A binder for this site has to cover exposed hydrophobic side chains while accommodating the lysines, arginines and glutamates around them, all on a largely helical surface. The target was a chemoreceptor zinc-binding domain-containing protein from Alphaproteobacteria.

Target sequence, possibly one domain of the protein: MSTSFYVEEITAGIGAHGTWKMKLKTAITTASSDFKPSVVRCDDQCALGKWLHGSKIDAQTKLGMPYKVNKRVHAEFHECAARVLELALAGKAKDAQALLDGEFKERSEKVVRALNKWKGELLSSTKAA

Starting minibinder, 67 residues: QTLEETLDEKWIEMPDDDDDEERRARRIYNIYRRASKKFSKDPKAQRQLEKMIKQFKKELKKSKLLQ

A model of the two together, with the target as the first chain:
Amino acid sequence: MSTSFYVEEITAGIGAHGTWKMKLKTAITTASSDFKPSVVRCDDQCALGKWLHGSKIDAQTKLGMPYKVNKRVHAEFHECAARVLELALAGKAKDAQALLDGEFKERSEKVVRALNKWKGELLSSTKAA
Amino acid sequence: QTLEETLDEKWIEMPDDDDDEERRARRIYNIYRRASKKFSKDPKAQRQLEKMIKQFKKELKKSKLLQ
């Protein structure tokens, strides 16, 4: 039961995660954004983050490695995204773009890999049950 | 590279052992054991690992993988 909902939330999270590159690219291009870096830095304000920090994930799951890894990787991604936005808003477009194409890309790909691994483990566990 | 980054990357790269829960548990335990060796001279990392291993063993008992 709860495993099916976890898979749905993870799948939605992967999809929503893909929008961050364009949000940050727009901020770089315009040196402006509707998002504050202090808010972007928080890993509990986006839909995936609200789910990760919320009560719909049981306590046993929160003790497991898949949860802990994904929570950390997601938080590190938000820290990096905030740094890109800070550079963009400061008018440092070249530095922001370099960060976006470098560390941000690496962290974004890690988020997707970690979420997909968690999803794969949940699907395997369901088949075994 | 920090202890946590090391553990995260090892788990992400861990083979997918489909329906074999025992093999999966052994792989996770080996991730902790190898990290303990890598950080053998780091007392803070050793304390963190001890807590993580203790909690992991507790979870194995609840899931009855030690039956």

All structures and binding effects here were computed, and experiments might show something different.

At the start, the binder's first helix laid W11 and I12 against a patch around target V69, with acidic residues pairing with target R72 and K110. Helix 2 covered target M65, and helix 3 rested on target L63. Each round mutated the baseline, meaning the best design up to that point.

## Round 1: D8M and D18T

D8M replaced a helix 1 aspartate that touched target V69 and formed a salt bridge with target R72, close to the like charge of target E76. D18T changed a loop residue that grazed target S124. Predicted affinity was lower, and the starting design stayed. The variant could not be placed reliably, so the loss of charge pairing was only a possible cause.

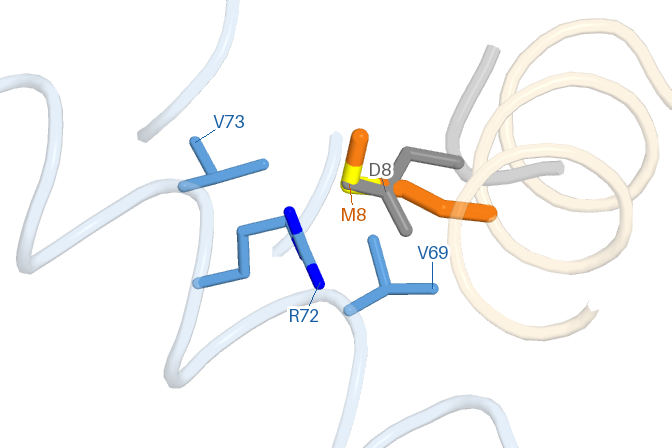
D8M beside target V69, R72 and V73, with the old side chain in gray, the new one in orange and target residues in blue. In every panel, a dashed line is a polar contact in that particular model; the description keeps to bonds found in a majority of the models.

## Round 2: W11Y and P15D

W11Y shrank a ring that lay against target M65, P66, V69, K117 and W118 and hydrogen-bonded to target E121. P15D replaced a loop proline that brushed target K117. The pair gave a predicted loss and was dropped. Without a dependable model of the complex, neither mutation could be singled out.

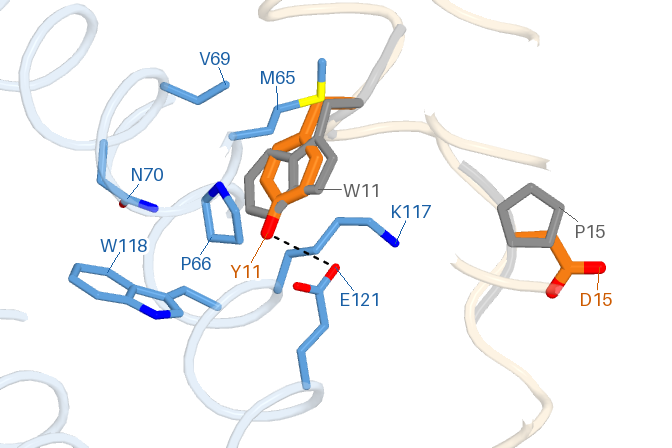
W11Y and P15D, with target residues including M65, K117 and E121.

## Round 3: M52D and Q55D

M52D and Q55D added negative charge to helix 3, where M52 had no lasting contact and Q55 rested on target L63. The result was a large predicted gain, and this became the baseline.

Both aspartates formed salt bridges with target K68, and D55 kept the contact with target L63. Elsewhere, binder L7 and I31 reached target M65 and binder D8 reached target V73, while binder E4 lost its salt bridge to target R72. Pairing with the lysine probably drove the gain, though neither mutation was tested alone.

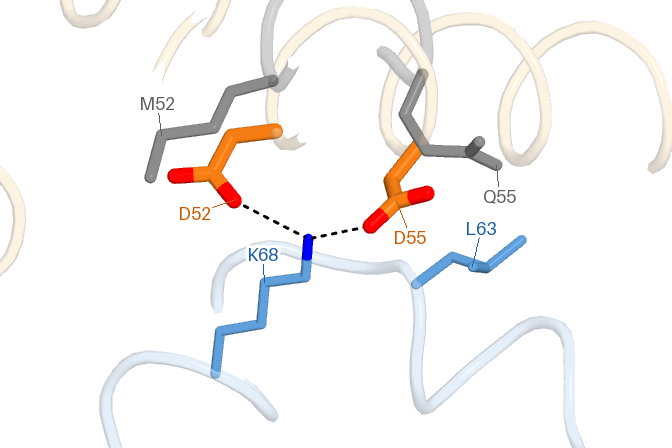
M52D and Q55D beside target L63 and K68.

## Round 4: L7K, M14Q and Y32W

L7K and Y32W altered residues lying against target M65, and M14Q changed a loop residue whose backbone hydrogen-bonded to target K117. Together they were predicted to weaken binding greatly and were discarded. No reliable pose emerged, but added charge or bulk may have disturbed the packing around the target methionine.

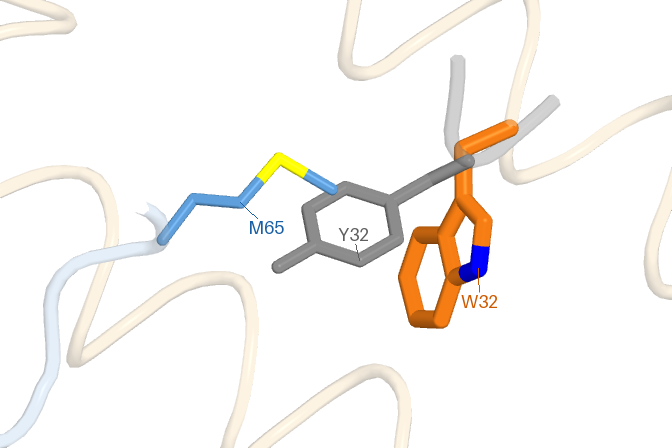
Y32W near target M65, with the variant laid onto the baseline's pose.

## Round 5: D52L, K58R and S63A

On helix 3, D52L removed a charge partner of target K68, K58R changed a residue touching target L63, and S63A one that grazed target Q60. Predicted affinity was far lower, so the baseline stood.

L52 still touched the lysine but could not balance its charge, and R58 only skimmed target L63. Binder R24 also lost its salt bridge to target E121, although helix 2 gained hydrogen bonds to target S124 and S125. Removing the aspartate was a plausible cause, consistent with round 3.

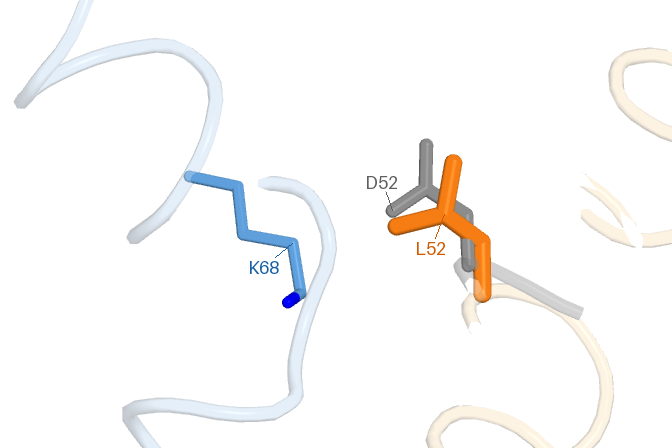
D52L beside target K68.

## Round 6: E4V, M14V and S63K

E4V replaced a residue resting on target R72, M14V the one whose backbone bonded to target K117, and S63K one in faint contact with target Q60. A large predicted loss ruled out the set. The binder's position became uncertain, leaving no contacts to explain the result.

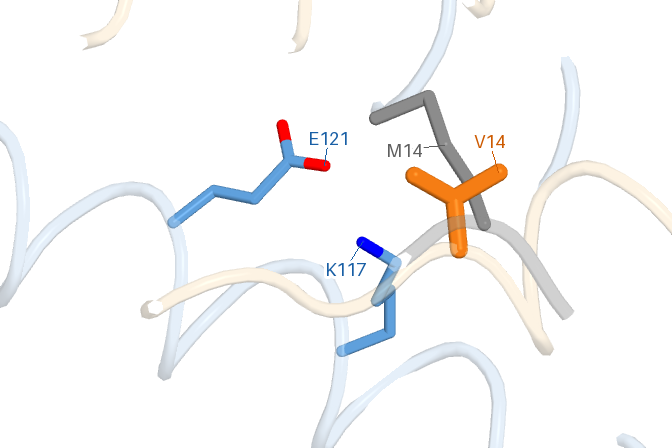
M14V near target K117 and E121.

## Round 7: W11V, D16Q and K58I

W11V removed the ring spanning the patch from target M65 to W118. It came with D16Q, at a loop position without steady contact, and K58I, next to target L63. The combination was expected to reduce affinity sharply and was not kept. There was no trustworthy pose, but valine was probably too small to cover that patch.

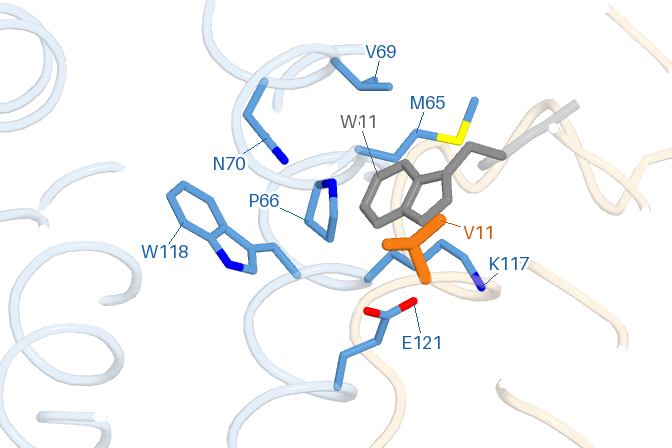
W11V laid onto the baseline's pose, among target residues including M65, V69 and W118.

## Round 8: E50K and L66Q

E50K reversed a helix 3 charge that had no steady target partner, and L66Q replaced a leucine that brushed target Q60. Predicted affinity was essentially unchanged, and the baseline remained. Neither new residue held a contact, suggesting that both positions were peripheral.

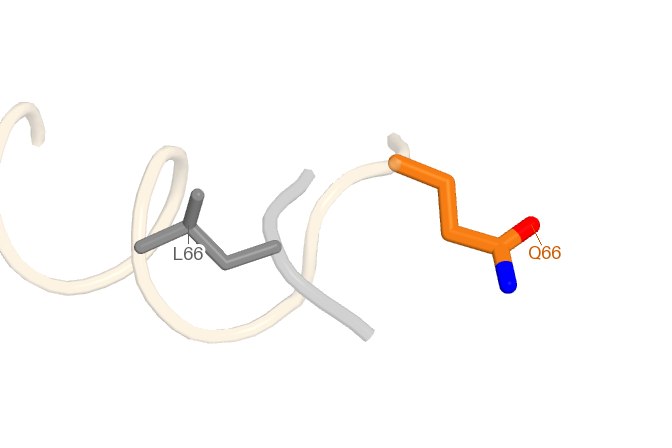
L66Q, with the old binder laid onto the new pose and no target residue close enough to draw.

## Round 9: E4D and W11Q

E4D shortened the acid touching target R72, while W11Q put an amide where the ring had covered target M65, P66 and V69. This pair was set aside after a large predicted loss. The complex could not be modelled with confidence. Glutamine can donate a hydrogen bond as tryptophan does, but its lack of a broad nonpolar face may have mattered.

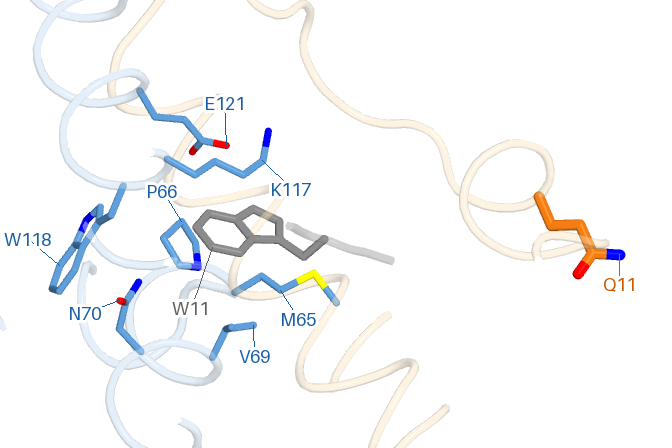
W11Q laid onto the baseline's pose, near target M65, P66, V69 and E121.

## Round 10: K10E, K58R and E59L

K10E reversed a helix 1 charge with no steady target contact. K58R changed the residue against target L63, and E59L replaced a glutamate joined to target Q60 by a backbone hydrogen bond. These mutations were predicted to strengthen binding, and all three entered the baseline.

L59 packed against target Q60, R58 stayed on target L63, and E10 made no lasting contact. Binder R24 gained a hydrogen bond to target S124, while binder W11 lost contact with target E121 and binder L7 with target M65. Leucine packing may have helped, as may a more negative helix 1 near basic target residues, but their shares were unresolved.

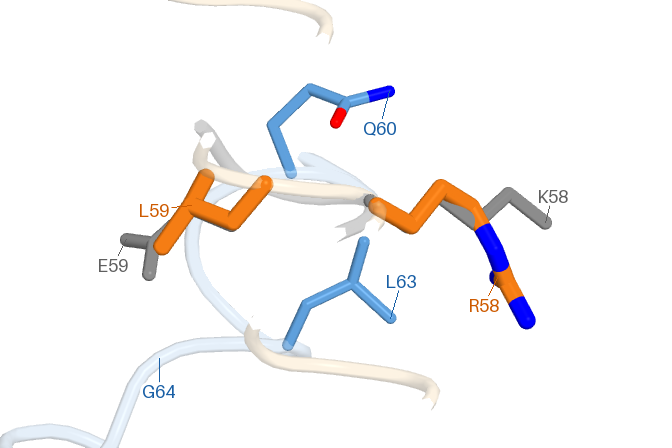
E59L and K58R beside target Q60, L63 and G64.

## Round 11: E4D and I12E

E4D again shortened the residue on target R72, and I12E put a charge where isoleucine had met target V69, K110 and A114. Predicted affinity was much lower, and neither was retained. No credible pose was found. Burying a carboxylate against valine and alanine would probably be costly, although E4D, also present in round 9, could have contributed.

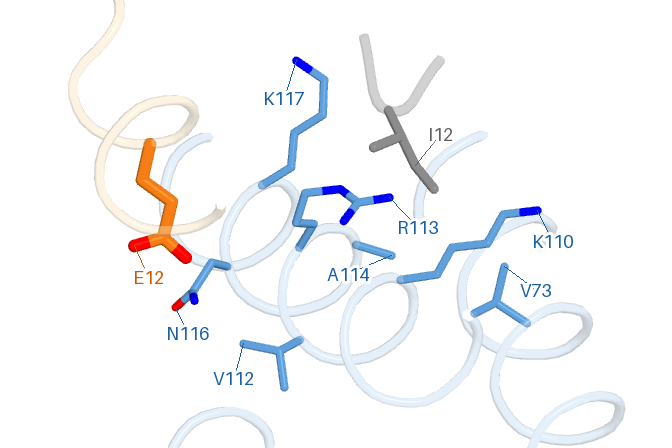
I12E laid onto the baseline's pose, near target V73, K110, R113 and A114.

## Round 12: E4H and W11Y

E4H changed the neighbor of target R72, and W11Y the ring contacting target M65, P66, V69, A114, K117 and W118. Predicted binding stayed about level, so the baseline held.

H4 still touched the arginine. Y11 gave up target A114 and W118 but hydrogen-bonded to target E121, and binder I12 shifted from target V69 to R113. The new bond may have offset the smaller ring. In hindsight, P15D became the likelier cause in round 2, though that baseline differed.

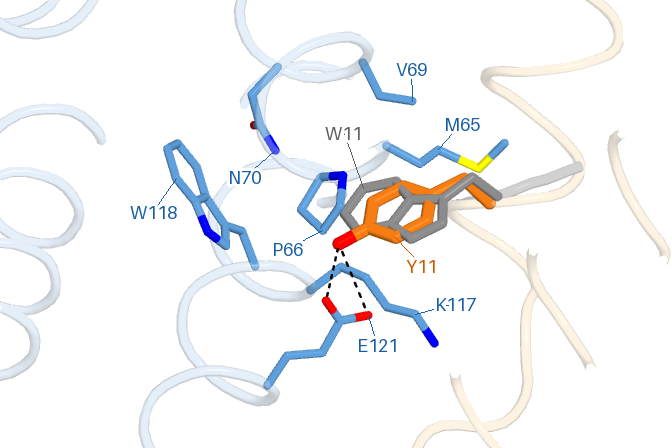
W11Y among target residues including P66, W118 and E121.

## Round 13: E9R and W11Y

E9R reversed the charge paired with target K110, alongside W11Y on the hydrophobic patch. There was no clear predicted gain or loss, and the baseline was kept. R9 had no steady partner, and Y11 again bonded to target E121. The salt bridge from binder position 9 therefore appeared dispensable here.

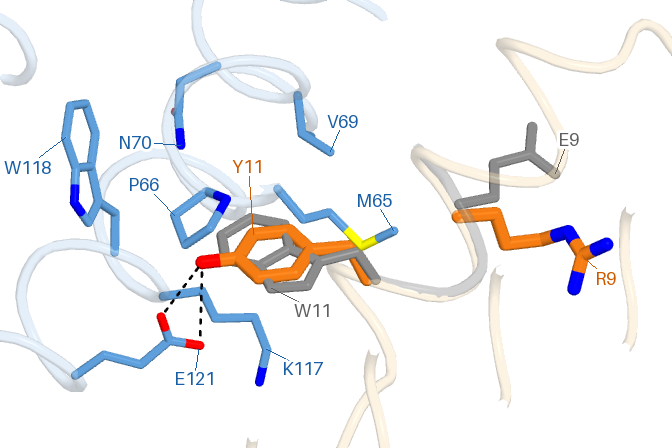
W11Y and E9R, with target residues including V69, K117 and E121.

## Round 14: W11Y, E13N and K62L

W11Y on the same patch was combined with E13N, at a residue grazing target R113, and K62L, at one resting on target Q60. Expected affinity hardly moved, and none was adopted. Y11 bonded to target E121, N13 made no steady contact, and L62 kept the packing, which apparently needed no charge.

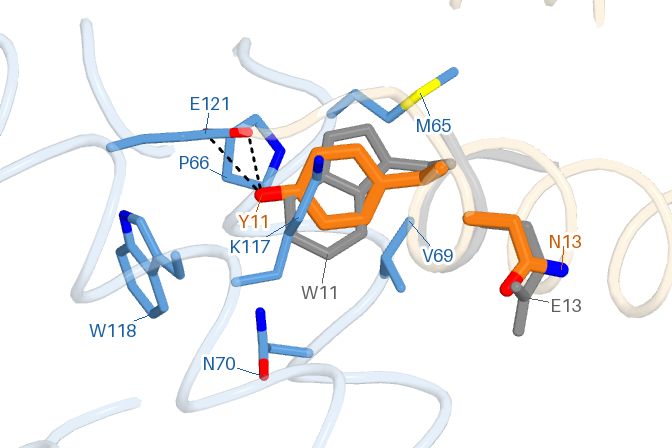
W11Y and E13N, with target residues including M65, W118 and E121.

## Round 15: E4H, W11Y and D20S

E4H beside target R72 and W11Y on the patch returned with D20S, at a loop position lacking steady contact. Predicted affinity was similar to that of the baseline, which stayed. The contacts resembled those of round 12, and S20 remained free. A new hydrogen bond from binder R24 to target S125 brought no evident benefit.

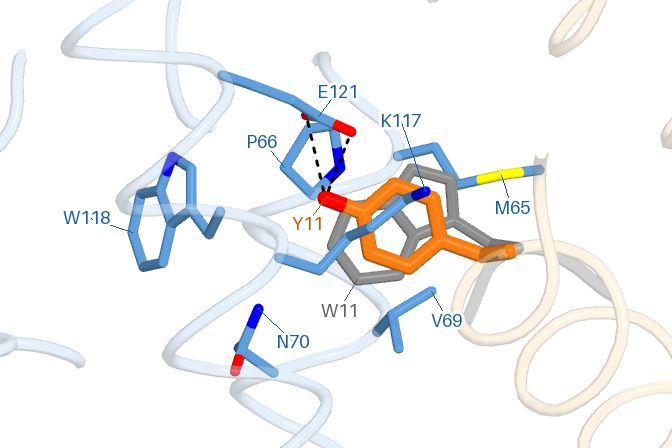
W11Y beside target M65, P66, K117 and E121.

## Round 16: D8G, M14T and E21N

D8G removed the side chain that touched target V69 and V73 and paired with target R72. M14T changed the loop residue on target K117, and E21N a helix 2 residue hydrogen-bonded to target S125. The set was expected to reduce affinity and was dropped.

G8 only brushed target V69, and N21 only brushed target S125. T14 kept the backbone bond and added a hydrogen bond to target K117, and binder W11 regained its bond to target E121. As in round 1, losing D8 was a plausible cause, and glycine may also have loosened the helix.

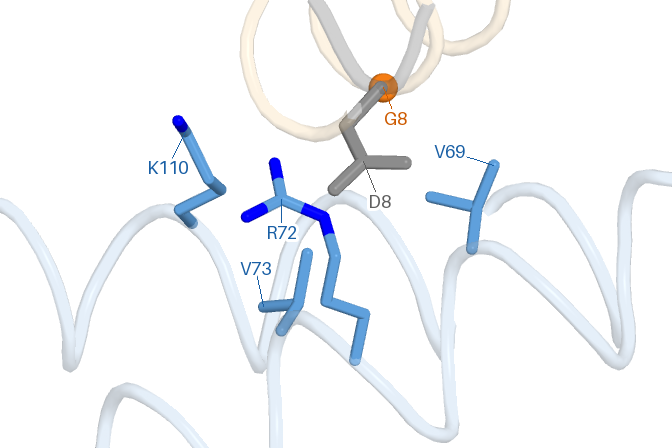
D8G near target V69, R72, V73 and K110.

## Round 17: W11Y and K62L

W11Y on the hydrophobic patch and K62L against target Q60 were tried without E13N. Predicted affinity was about the same, leaving the baseline in place. Y11 bonded to target E121, L62 rested on target Q60, and binder I12 traded target V69 for R113. These seemed to be roughly even exchanges.

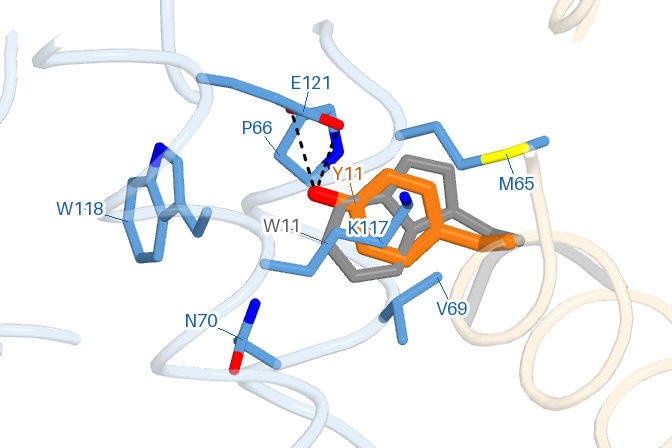
W11Y near target V69, K117, W118 and E121.

## What the predictions favored

The best design came from round 10 and carried K10E, M52D, Q55D, K58R and E59L. Its interface was confidently modelled, and its predicted affinity was far higher than the starting design's.

Final sequence: QTLEETLDEEWIEMPDDDDDEERRARRIYNIYRRASKKFSKDPKAQRQLEKDIKDFKRLLKKSKLLQ

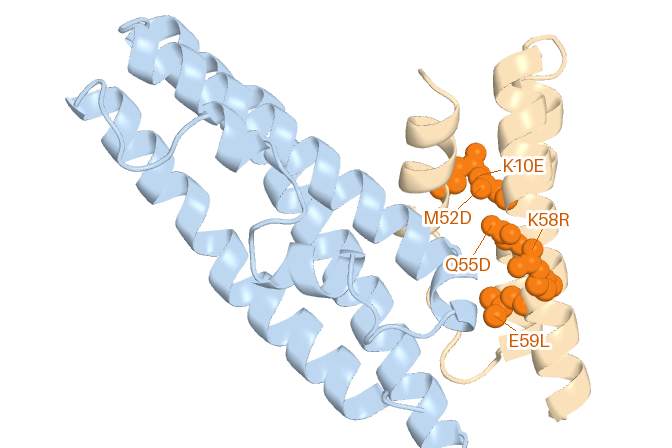
The final complex, with the target in pale blue, the binder in pale orange and side chains that differ from the start as orange spheres.

The predictions favored an aromatic ring at binder position 11 over target M65, P66 and V69. Tryptophan and tyrosine fared alike in the final background, whereas variants with valine or glutamine suffered large predicted losses. Binder I12 extended that nonpolar contact, and binder I28, I31 and Y32 covered target M65.

Around this core, they favored aspartates at binder positions 52 and 55, facing target K68, and at position 8, facing target R72. Binder R58 and L59 suited target L63 and Q60, while E4H, E9R and K62L were tolerated.

The changes to avoid were removing the acids at binder positions 8 and 52, charging position 12, and adding charge or bulk around target M65. Every variant that altered binder M14 or P15, beside target K117, also gave a predicted loss. Because mutations always came in groups, these preferences for individual positions remained inferences.